# Reading the interface of a minibinder for a TonB family protein

The binder covers an exposed, valine-rich strand on a TonB family protein from Cellvibrionales, along with an adjoining loop and parts of a neighbouring strand and helix. It is an 81-residue minibinder that pairs one of its own strands with the exposed one through backbone hydrogen bonds. All structures and binding changes here come from a computational model, not from measurements.

Target sequence: MRKLVSCFSSLLMLFSYSVYAREFCEDEVPIKSVPPAYPRIESPVGHSGYVVIEFIIDYKGEVTSPKVVVAVSEPTGRFAEPFAEAAIAALNQWSYEPRQIACESSQKFVFELTE

Starting binder: SEASERWLAQARAVLAVELPGAELTHERALVPFEGELKIGWRITVRVDGRVYVASVPDDRDKAKVHPEDDPDNPFMVIERQ

Co-folded model of the target and the binder:
Amino acid sequence: MRKLVSCFSSLLMLFSYSVYAREFCEDEVPIKSVPPAYPRIESPVGHSGYVVIEFIIDYKGEVTSPKVVVAVSEPTGRFAEPFAEAAIAALNQWSYEPRQIACESSQKFVFELTE
Amino acid sequence: SEASERWLAQARAVLAVELPGAELTHERALVPFEGELKIGWRITVRVDGRVYVASVPDDRDKAKVHPEDDPDNPFMVIERQ
């Protein structure tokens, strides 16, 4: 008679754990990727930097919920927001292998000193 | 406030990853942000013999990291989650 109560409690624990569990991607490699476009902004000097974006790879292998964590621009911060915009635009065109469970991933996009 | 403290905690966490080895201290302060002074957190960042400041205003969705003596020239922008 008490097995049903025990199973019920175990199911509730598993359900609660699953609701709050966060799965990180391991070594997911995109099957389609494009580099970000270097922003076309007039500047007397070239800028370089990087952008870190956190996102979700869903079960279809699509990028969802992209969120910029940090953007760096040197020698001035003028390109931080343009770099972030370019990185988001690139990441939204990426895709991954489909998977059983969505996972959280992160990508760093590097921008080199160029025109 | 609790939201302000979460924002501080996020900013400190990002700085620890992006500027490894940095010593971080913080205080409540009026911080420079886009030509204004705003209540928030001033994080002093000491790394490689240099001092930077992260200006973390309570009411904005960005924090900016700049040289201690040059708040108008941030080189790093941290996005609030």

Each design makes substitutions in the reference, the best binder so far, and is compared with it. Residues belong to the binder unless labelled as the target's.

## The pairing strand and the scaffold behind it

Problem 1. Lys64, on a nearby strand, has no stable target contact. Glu79, on the pairing strand, rests against target Val68 and bonds to target Val69 through the backbone. What does Lys64→Tyr + Glu79→Tyr do?

Solution. Predicted binding is greatly improved, and this design becomes the reference. Tyr79 keeps the backbone bond and lies across target Val68, Val69 and Val70. Tyr64 grazes target Glu81, which gains a salt bridge with Lys62. An aromatic ring plausibly suits the nonpolar valines better than a carboxylate, though the two substitutions share the credit.

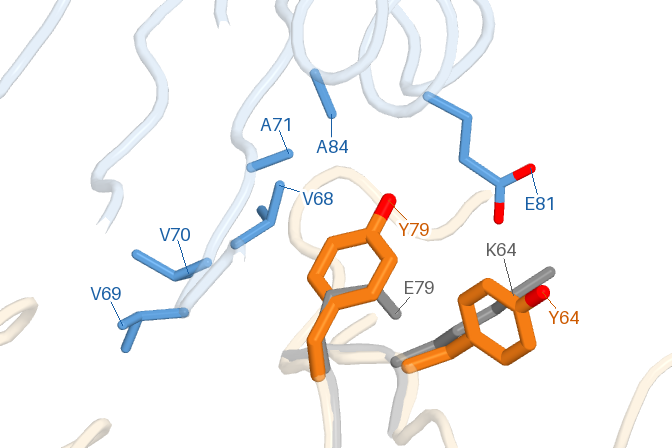
Glu79→Tyr + Lys64→Tyr near target Val68 to Ala71, Glu81 and Ala84, with old side chains gray, new ones orange and target residues blue. Only one of the repeated predictions is pictured each time, with dashes for its possible hydrogen bonds; the text goes by what most predictions agree on, which may be fewer bonds.

Problem 2. Tyr79 now covers three target valines. How does Tyr79→Thr fare?

Solution. Computed binding goes down sharply. Thr79 retains only the backbone bond, suggesting that the ring's coverage matters beyond strand pairing.

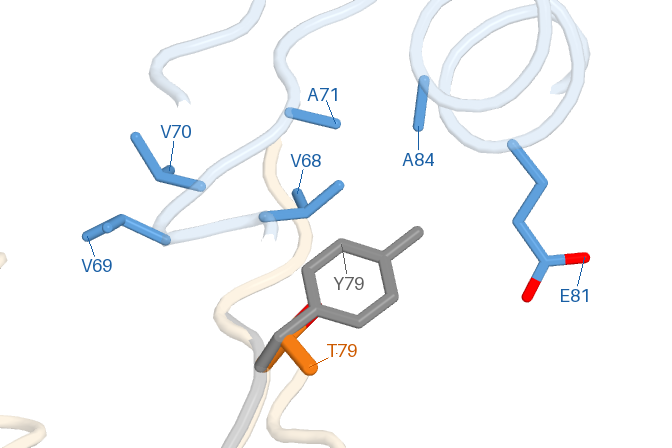
Tyr79→Thr beside target Val68 to Ala71, Glu81 and Ala84.

Problem 3. Leu19 sits in a loop, without lasting target contact. What follows from Leu19→Phe?

Solution. The substitution is predicted to be beneficial and is carried into a new reference. Phe19 makes no stable contact either, so the effect is presumably indirect. Asn73 gains hydrogen bonds to the backbone of target Pro75 and Gly77, while Pro74 loses its bond to that glycine. Tyr79 leaves target Val70, and Glu34 approaches the like-charged target Glu81.

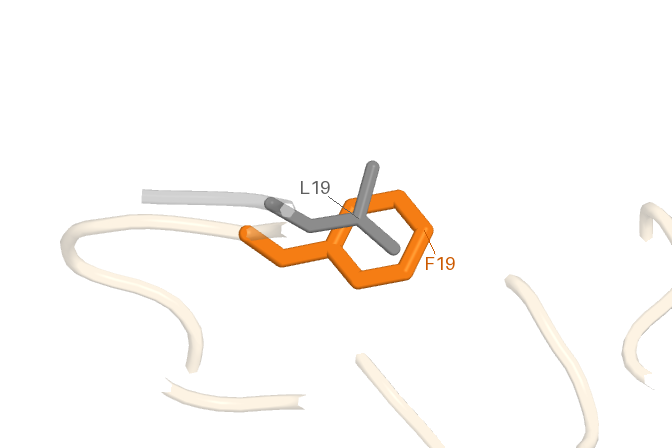
Leu19→Phe, with no target residue close enough to draw.

Problem 4. Neither Thr25, in the first strand, nor Glu68, in a loop, engages the target. What about Thr25→Ser + Glu68→Tyr?

Solution. Predicted binding is essentially unchanged, and the reference stays. Both new residues also remain clear of the target, which probably explains the indifference.

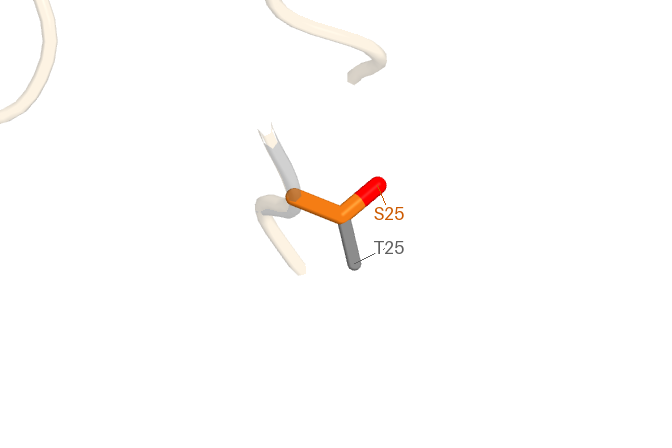
Thr25→Ser, with no target residue within drawing range.

Problem 5. On the pairing strand, Met76 lies against target Val70 and Val72, and Tyr79 against target Val68 and Val69. What is the effect of Met76→Phe + Tyr79→Arg?

Solution. Predicted binding is greatly reduced. The model cannot place this binder reliably, so its contacts are unknown. A charged arginine may suit the valines poorly, but the phenylalanine could also be responsible.

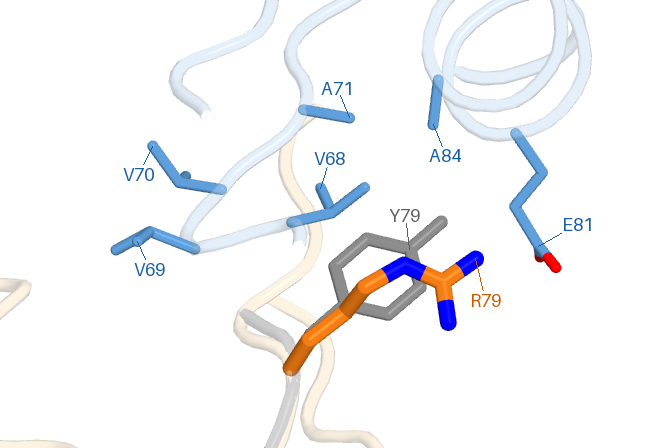
Tyr79→Arg, laid onto the reference pose, near target Val68 to Ala71, Glu81 and Ala84.

## The helix and the middle of the strand

Problem 6. Glu18, in the first helix, hydrogen-bonds to target Tyr50 and leans on both that ring and target Val70. What happens with Glu18→Lys?

Solution. Computed binding goes down. Lys18 only brushes target Tyr50, Val72 and Glu74, and Val14 loses touch with target Val69. Lysine cannot accept a hydrogen bond and apparently fails to settle where glutamate sat.

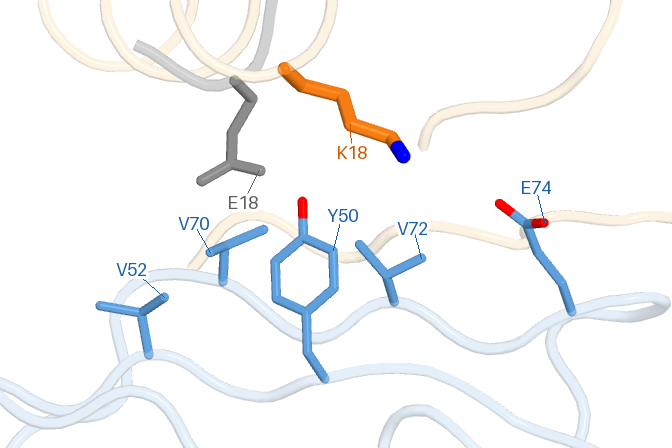
Glu18→Lys among target Tyr50, Val52, Val70, Val72 and Glu74.

Problem 7. Starting again from Glu18 and its contacts with target Tyr50 and Val70, how does Glu18→Arg compare?

Solution. It is predicted to be deleterious. Arg18 forms a salt bridge with target Glu74 but abandons the original contacts, while Val14 and Gln81 lose packing. The new charge pair seemingly cannot repay those losses.

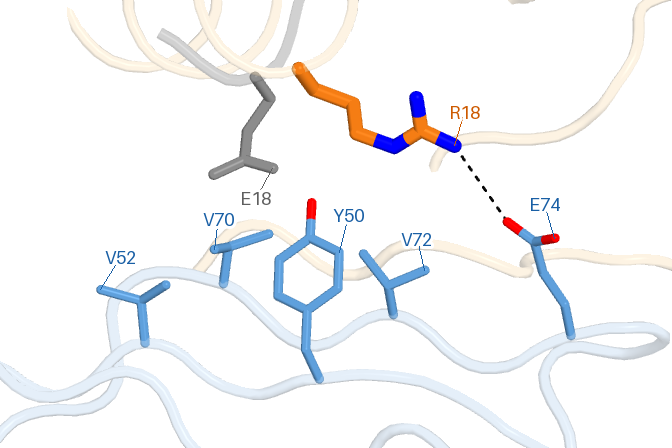
Glu18→Arg with target Tyr50, Val52, Val70, Val72 and Glu74.

Problem 8. Ile78, on the pairing strand, only skims target Val69 and Val70. What does Ile78→Val change?

Solution. The substitution is predicted to be neutral. Val78 skims the same residues, although Val14 loses contact with target Val70. The missing methyl group probably contributed little.

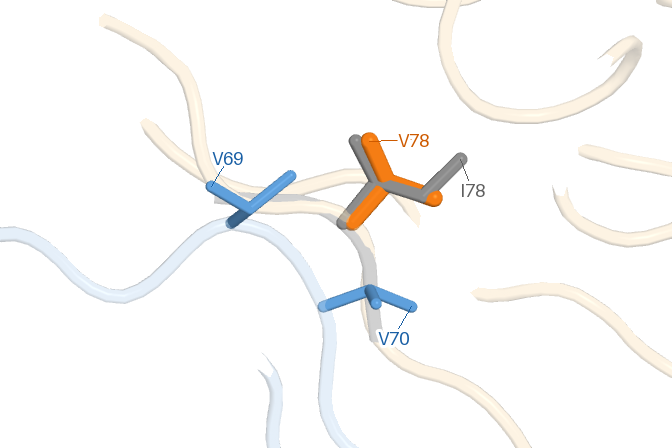
Ile78→Val next to target Val69 and Val70.

Problem 9. Phe75 shares a backbone hydrogen bond with target Ser73. What comes of Phe75→Asn?

Solution. Computed binding holds about level. Asn75 keeps the bond, and Asn73 now touches target Thr76. Position 75 appears to work through its main chain.

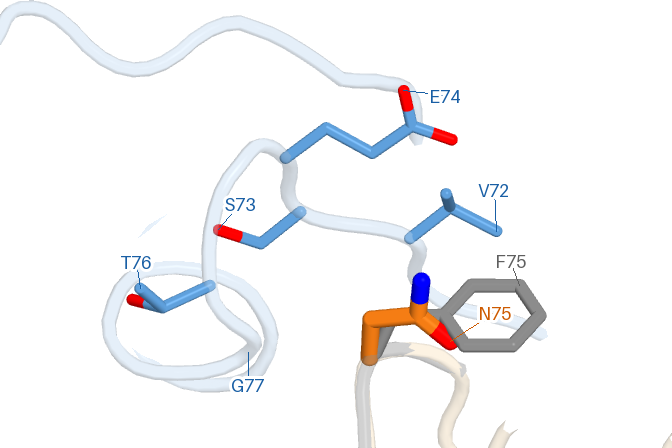
Phe75→Asn near target Val72, Ser73, Glu74, Thr76 and Gly77.

Problem 10. Met76 covers target Val70 and Val72, while Ile78 lightly touches target Val69 and Val70. How does Met76→Gly + Ile78→Met perform?

Solution. Predicted binding is much reduced. Gly76 hardly reaches target Ala71 and Val72, Met78 remains peripheral, and Tyr64 loses the hydrogen bond it makes to target Glu81 in the reference. Glycine removes nonpolar contact and tends to destabilize strands, making it the likelier cause, though it is not tested alone.

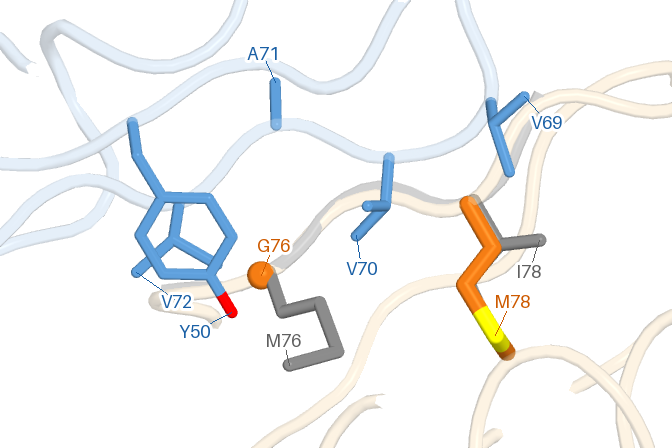
Met76→Gly + Ile78→Met opposite target Tyr50 and Val69 to Val72.

Problem 11. Glu18 spans target Tyr50 and Val70. What does the shorter acid of Glu18→Asp do?

Solution. Predicted binding is reduced. Asp18 still touches and hydrogen-bonds to target Tyr50 but no longer reaches target Val70. Val14 loses target Val69, and Tyr64 loses its hydrogen bond. Length therefore seems to matter alongside polarity.

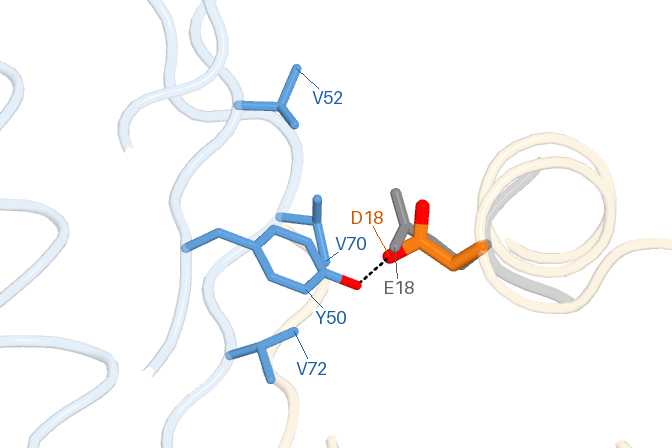
Glu18→Asp beside target Tyr50, Val52, Val70 and Val72.

Problem 12. Val14, in the same helix, nestles against target Val69 and Val70. What results from Val14→Trp?

Solution. Computed binding goes down. Trp14 touches only target Val69, while Tyr64 loses its hydrogen bond and Gln81 leaves target Lys67. The large ring may disturb how the helix sits.

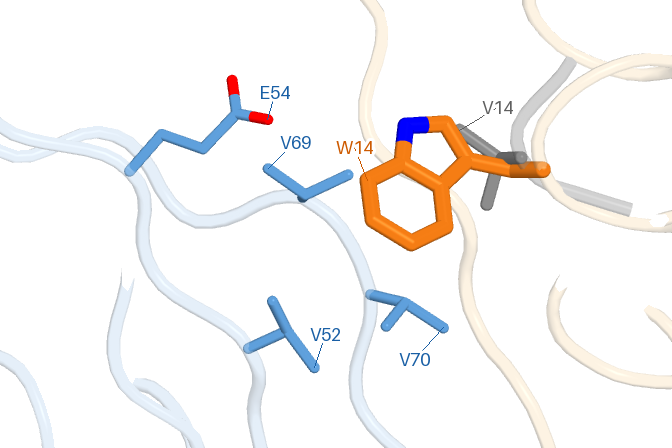
Val14→Trp near target Val52, Glu54, Val69 and Val70.

## Along the paired strands and their flanks

Problem 13. Tyr79 rests on target Val68 and Val69. How does the nonpolar replacement Tyr79→Ile fare?

Solution. It is predicted to be strongly deleterious, and no dependable bound arrangement emerges. Together with the threonine result, this suggests that a short, branched side chain cannot replace the broad ring, even when hydrophobic.

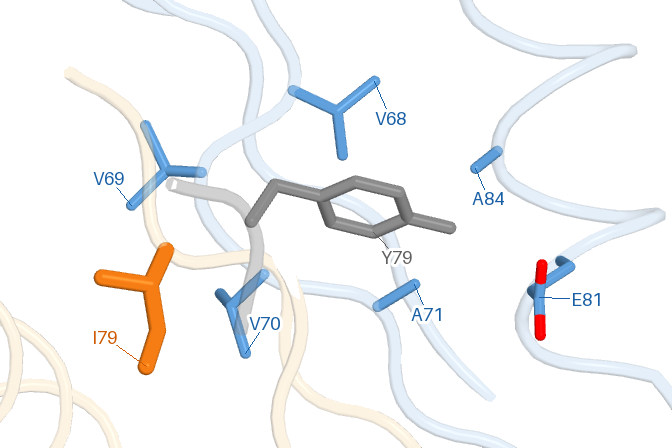
Tyr79→Ile, laid onto the reference pose, near target Val68 to Ala71, Glu81 and Ala84.

Problem 14. Phe75 meets target Ser73 backbone to backbone. What is the effect of Phe75→Met?

Solution. Predicted binding is about the same. As with asparagine, the bond persists and Asn73 gains contact with target Thr76, again implying that this side chain matters little.

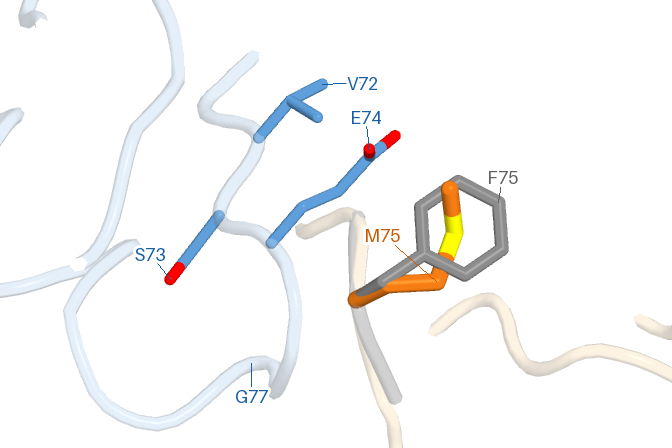
Phe75→Met alongside target Val72, Ser73, Glu74 and Gly77.

Problem 15. Val77 bonds to target Ala71 through the backbone, and Ile78 grazes target Val69 and Val70. What happens with Val77→Tyr + Ile78→Trp?

Solution. Computed binding falls steeply. Tyr77 keeps the bond and adds contacts with target Ala71, Ala80 and Glu81, while Trp78 stays marginal. However, Val14 loses both target valines and Tyr64 its hydrogen bond. One or both rings may crowd out existing contacts.

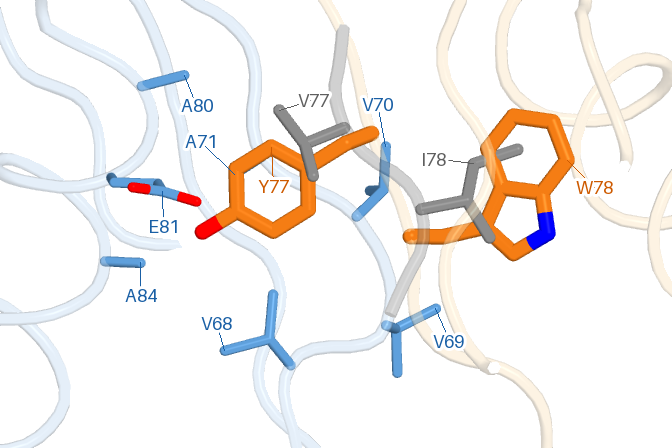
Val77→Tyr + Ile78→Trp facing target Val68 to Ala71, Ala80, Glu81 and Ala84.

Problem 16. Tyr79 covers target Val68 and Val69. The terminal Gln81 touches target Lys67 and hydrogen-bonds to the backbone of target Val68. What does Tyr79→Thr + Gln81→Leu do?

Solution. Predicted binding is greatly reduced. Thr79 keeps just its backbone bond, and Leu81 touches target Lys67 without the hydrogen bond. Threonine alone already gives a large predicted loss, so leucine's own effect is unclear.

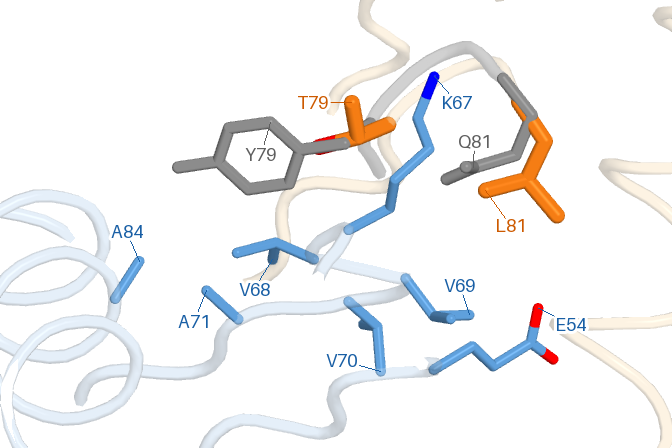
Tyr79→Thr + Gln81→Leu near target Glu54, Lys67 to Ala71 and Ala84.

Problem 17. Asn73, in a loop, bonds to the backbone of target Pro75 and Gly77, and Val77 pairs with target Ala71. What about Asn73→Tyr + Val77→Ala?

Solution. The pair is predicted to be deleterious. Tyr73 trades those bonds for contact with target Thr76, and Ala77 stays paired. Tyr79 gains contacts, but Val14 and Tyr64 each lose one. The missing loop bonds or alanine's weaker strand preference could be responsible.

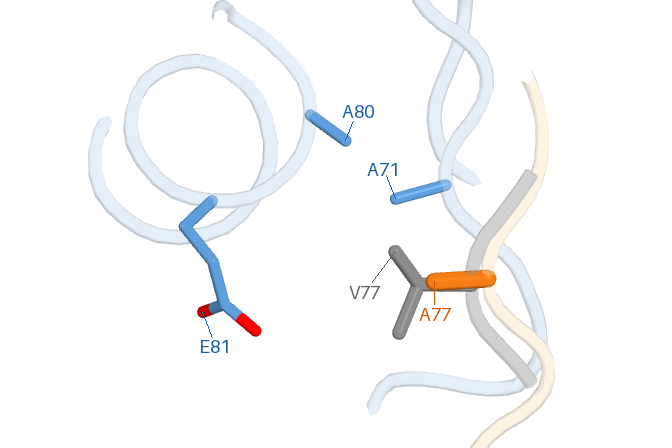
Val77→Ala near target Ala71, Ala80 and Glu81.

Problem 18. Glu18 hydrogen-bonds to target Tyr50 and reaches target Val70. What does removing its charge with Glu18→Gln do?

Solution. Predicted binding is effectively unchanged. Gln18 preserves both interactions, though it no longer leans on the tyrosine ring. Across all replacements here, glutamate-like length and hydrogen bonding appear more important than negative charge.

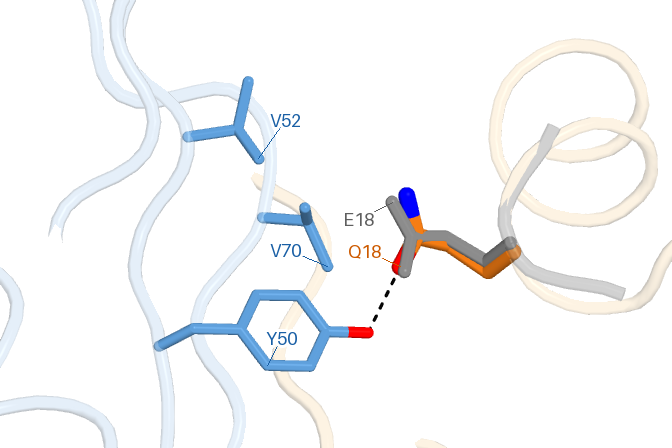
Glu18→Gln with target Tyr50, Val52 and Val70.

Problem 19. Asn73 bonds to the target's loop, while Gln81 contacts target Lys67 and Val68. How does Asn73→Ser + Gln81→Val fare?

Solution. Computed binding goes down. Ser73 has no persistent contact and Val81 scarcely reaches target Lys67. Pro74 regains its bond to target Gly77, but Val14 and Tyr64 each lose a contact. Losing amide hydrogen bonds at both ends of the strand is a plausible cause, though the two substitutions cannot be separated.

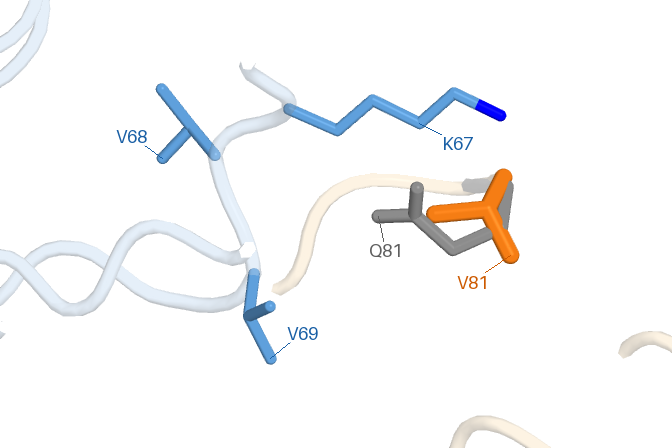
Gln81→Val beside target Lys67, Val68 and Val69.

## What this target wants

The best design overall is that of Problem 3, carrying Leu19→Phe + Lys64→Tyr + Glu79→Tyr. Its modelled interface is confident, and its predicted binding is greatly improved over the start.

Final binder: SEASERWLAQARAVLAVEFPGAELTHERALVPFEGELKIGWRITVRVDGRVYVASVPDDRDKAYVHPEDDPDNPFMVIYRQ

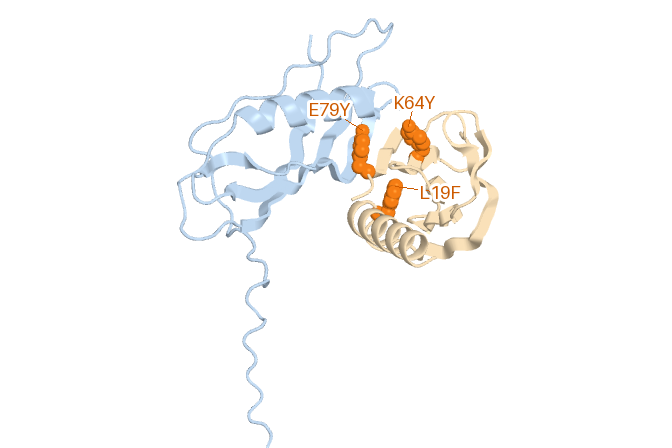
The final complex, with the target pale blue, the binder pale orange and side chains that differ from the start as orange spheres.

The predictions favor a strand whose positions 75, 77 and 79 pair with target Ser73, Ala71 and Val69, with side chains covering the neighbouring valines. Tyrosine at 79 has the clearest support, and Met76 and a compact Val14 complete the nonpolar cover. Position 18 suits glutamate or glutamine, which can bond to target Tyr50 while reaching target Val70.

Around the edges, the favored design has Lys62 and Tyr64 engaging target Glu81, and amides at 73 and 81 bonding to the target backbone, although none is tested alone. Phe19 seems to help indirectly. Position 75 tolerates varied side chains, and 78 accepts valine.

The predictions argue against threonine or isoleucine at 79, lysine, arginine or aspartate at 18, and tryptophan at 14. With less certainty, since the evidence comes from paired substitutions, they also discourage glycine at 76 and large rings at 77 and 78 together.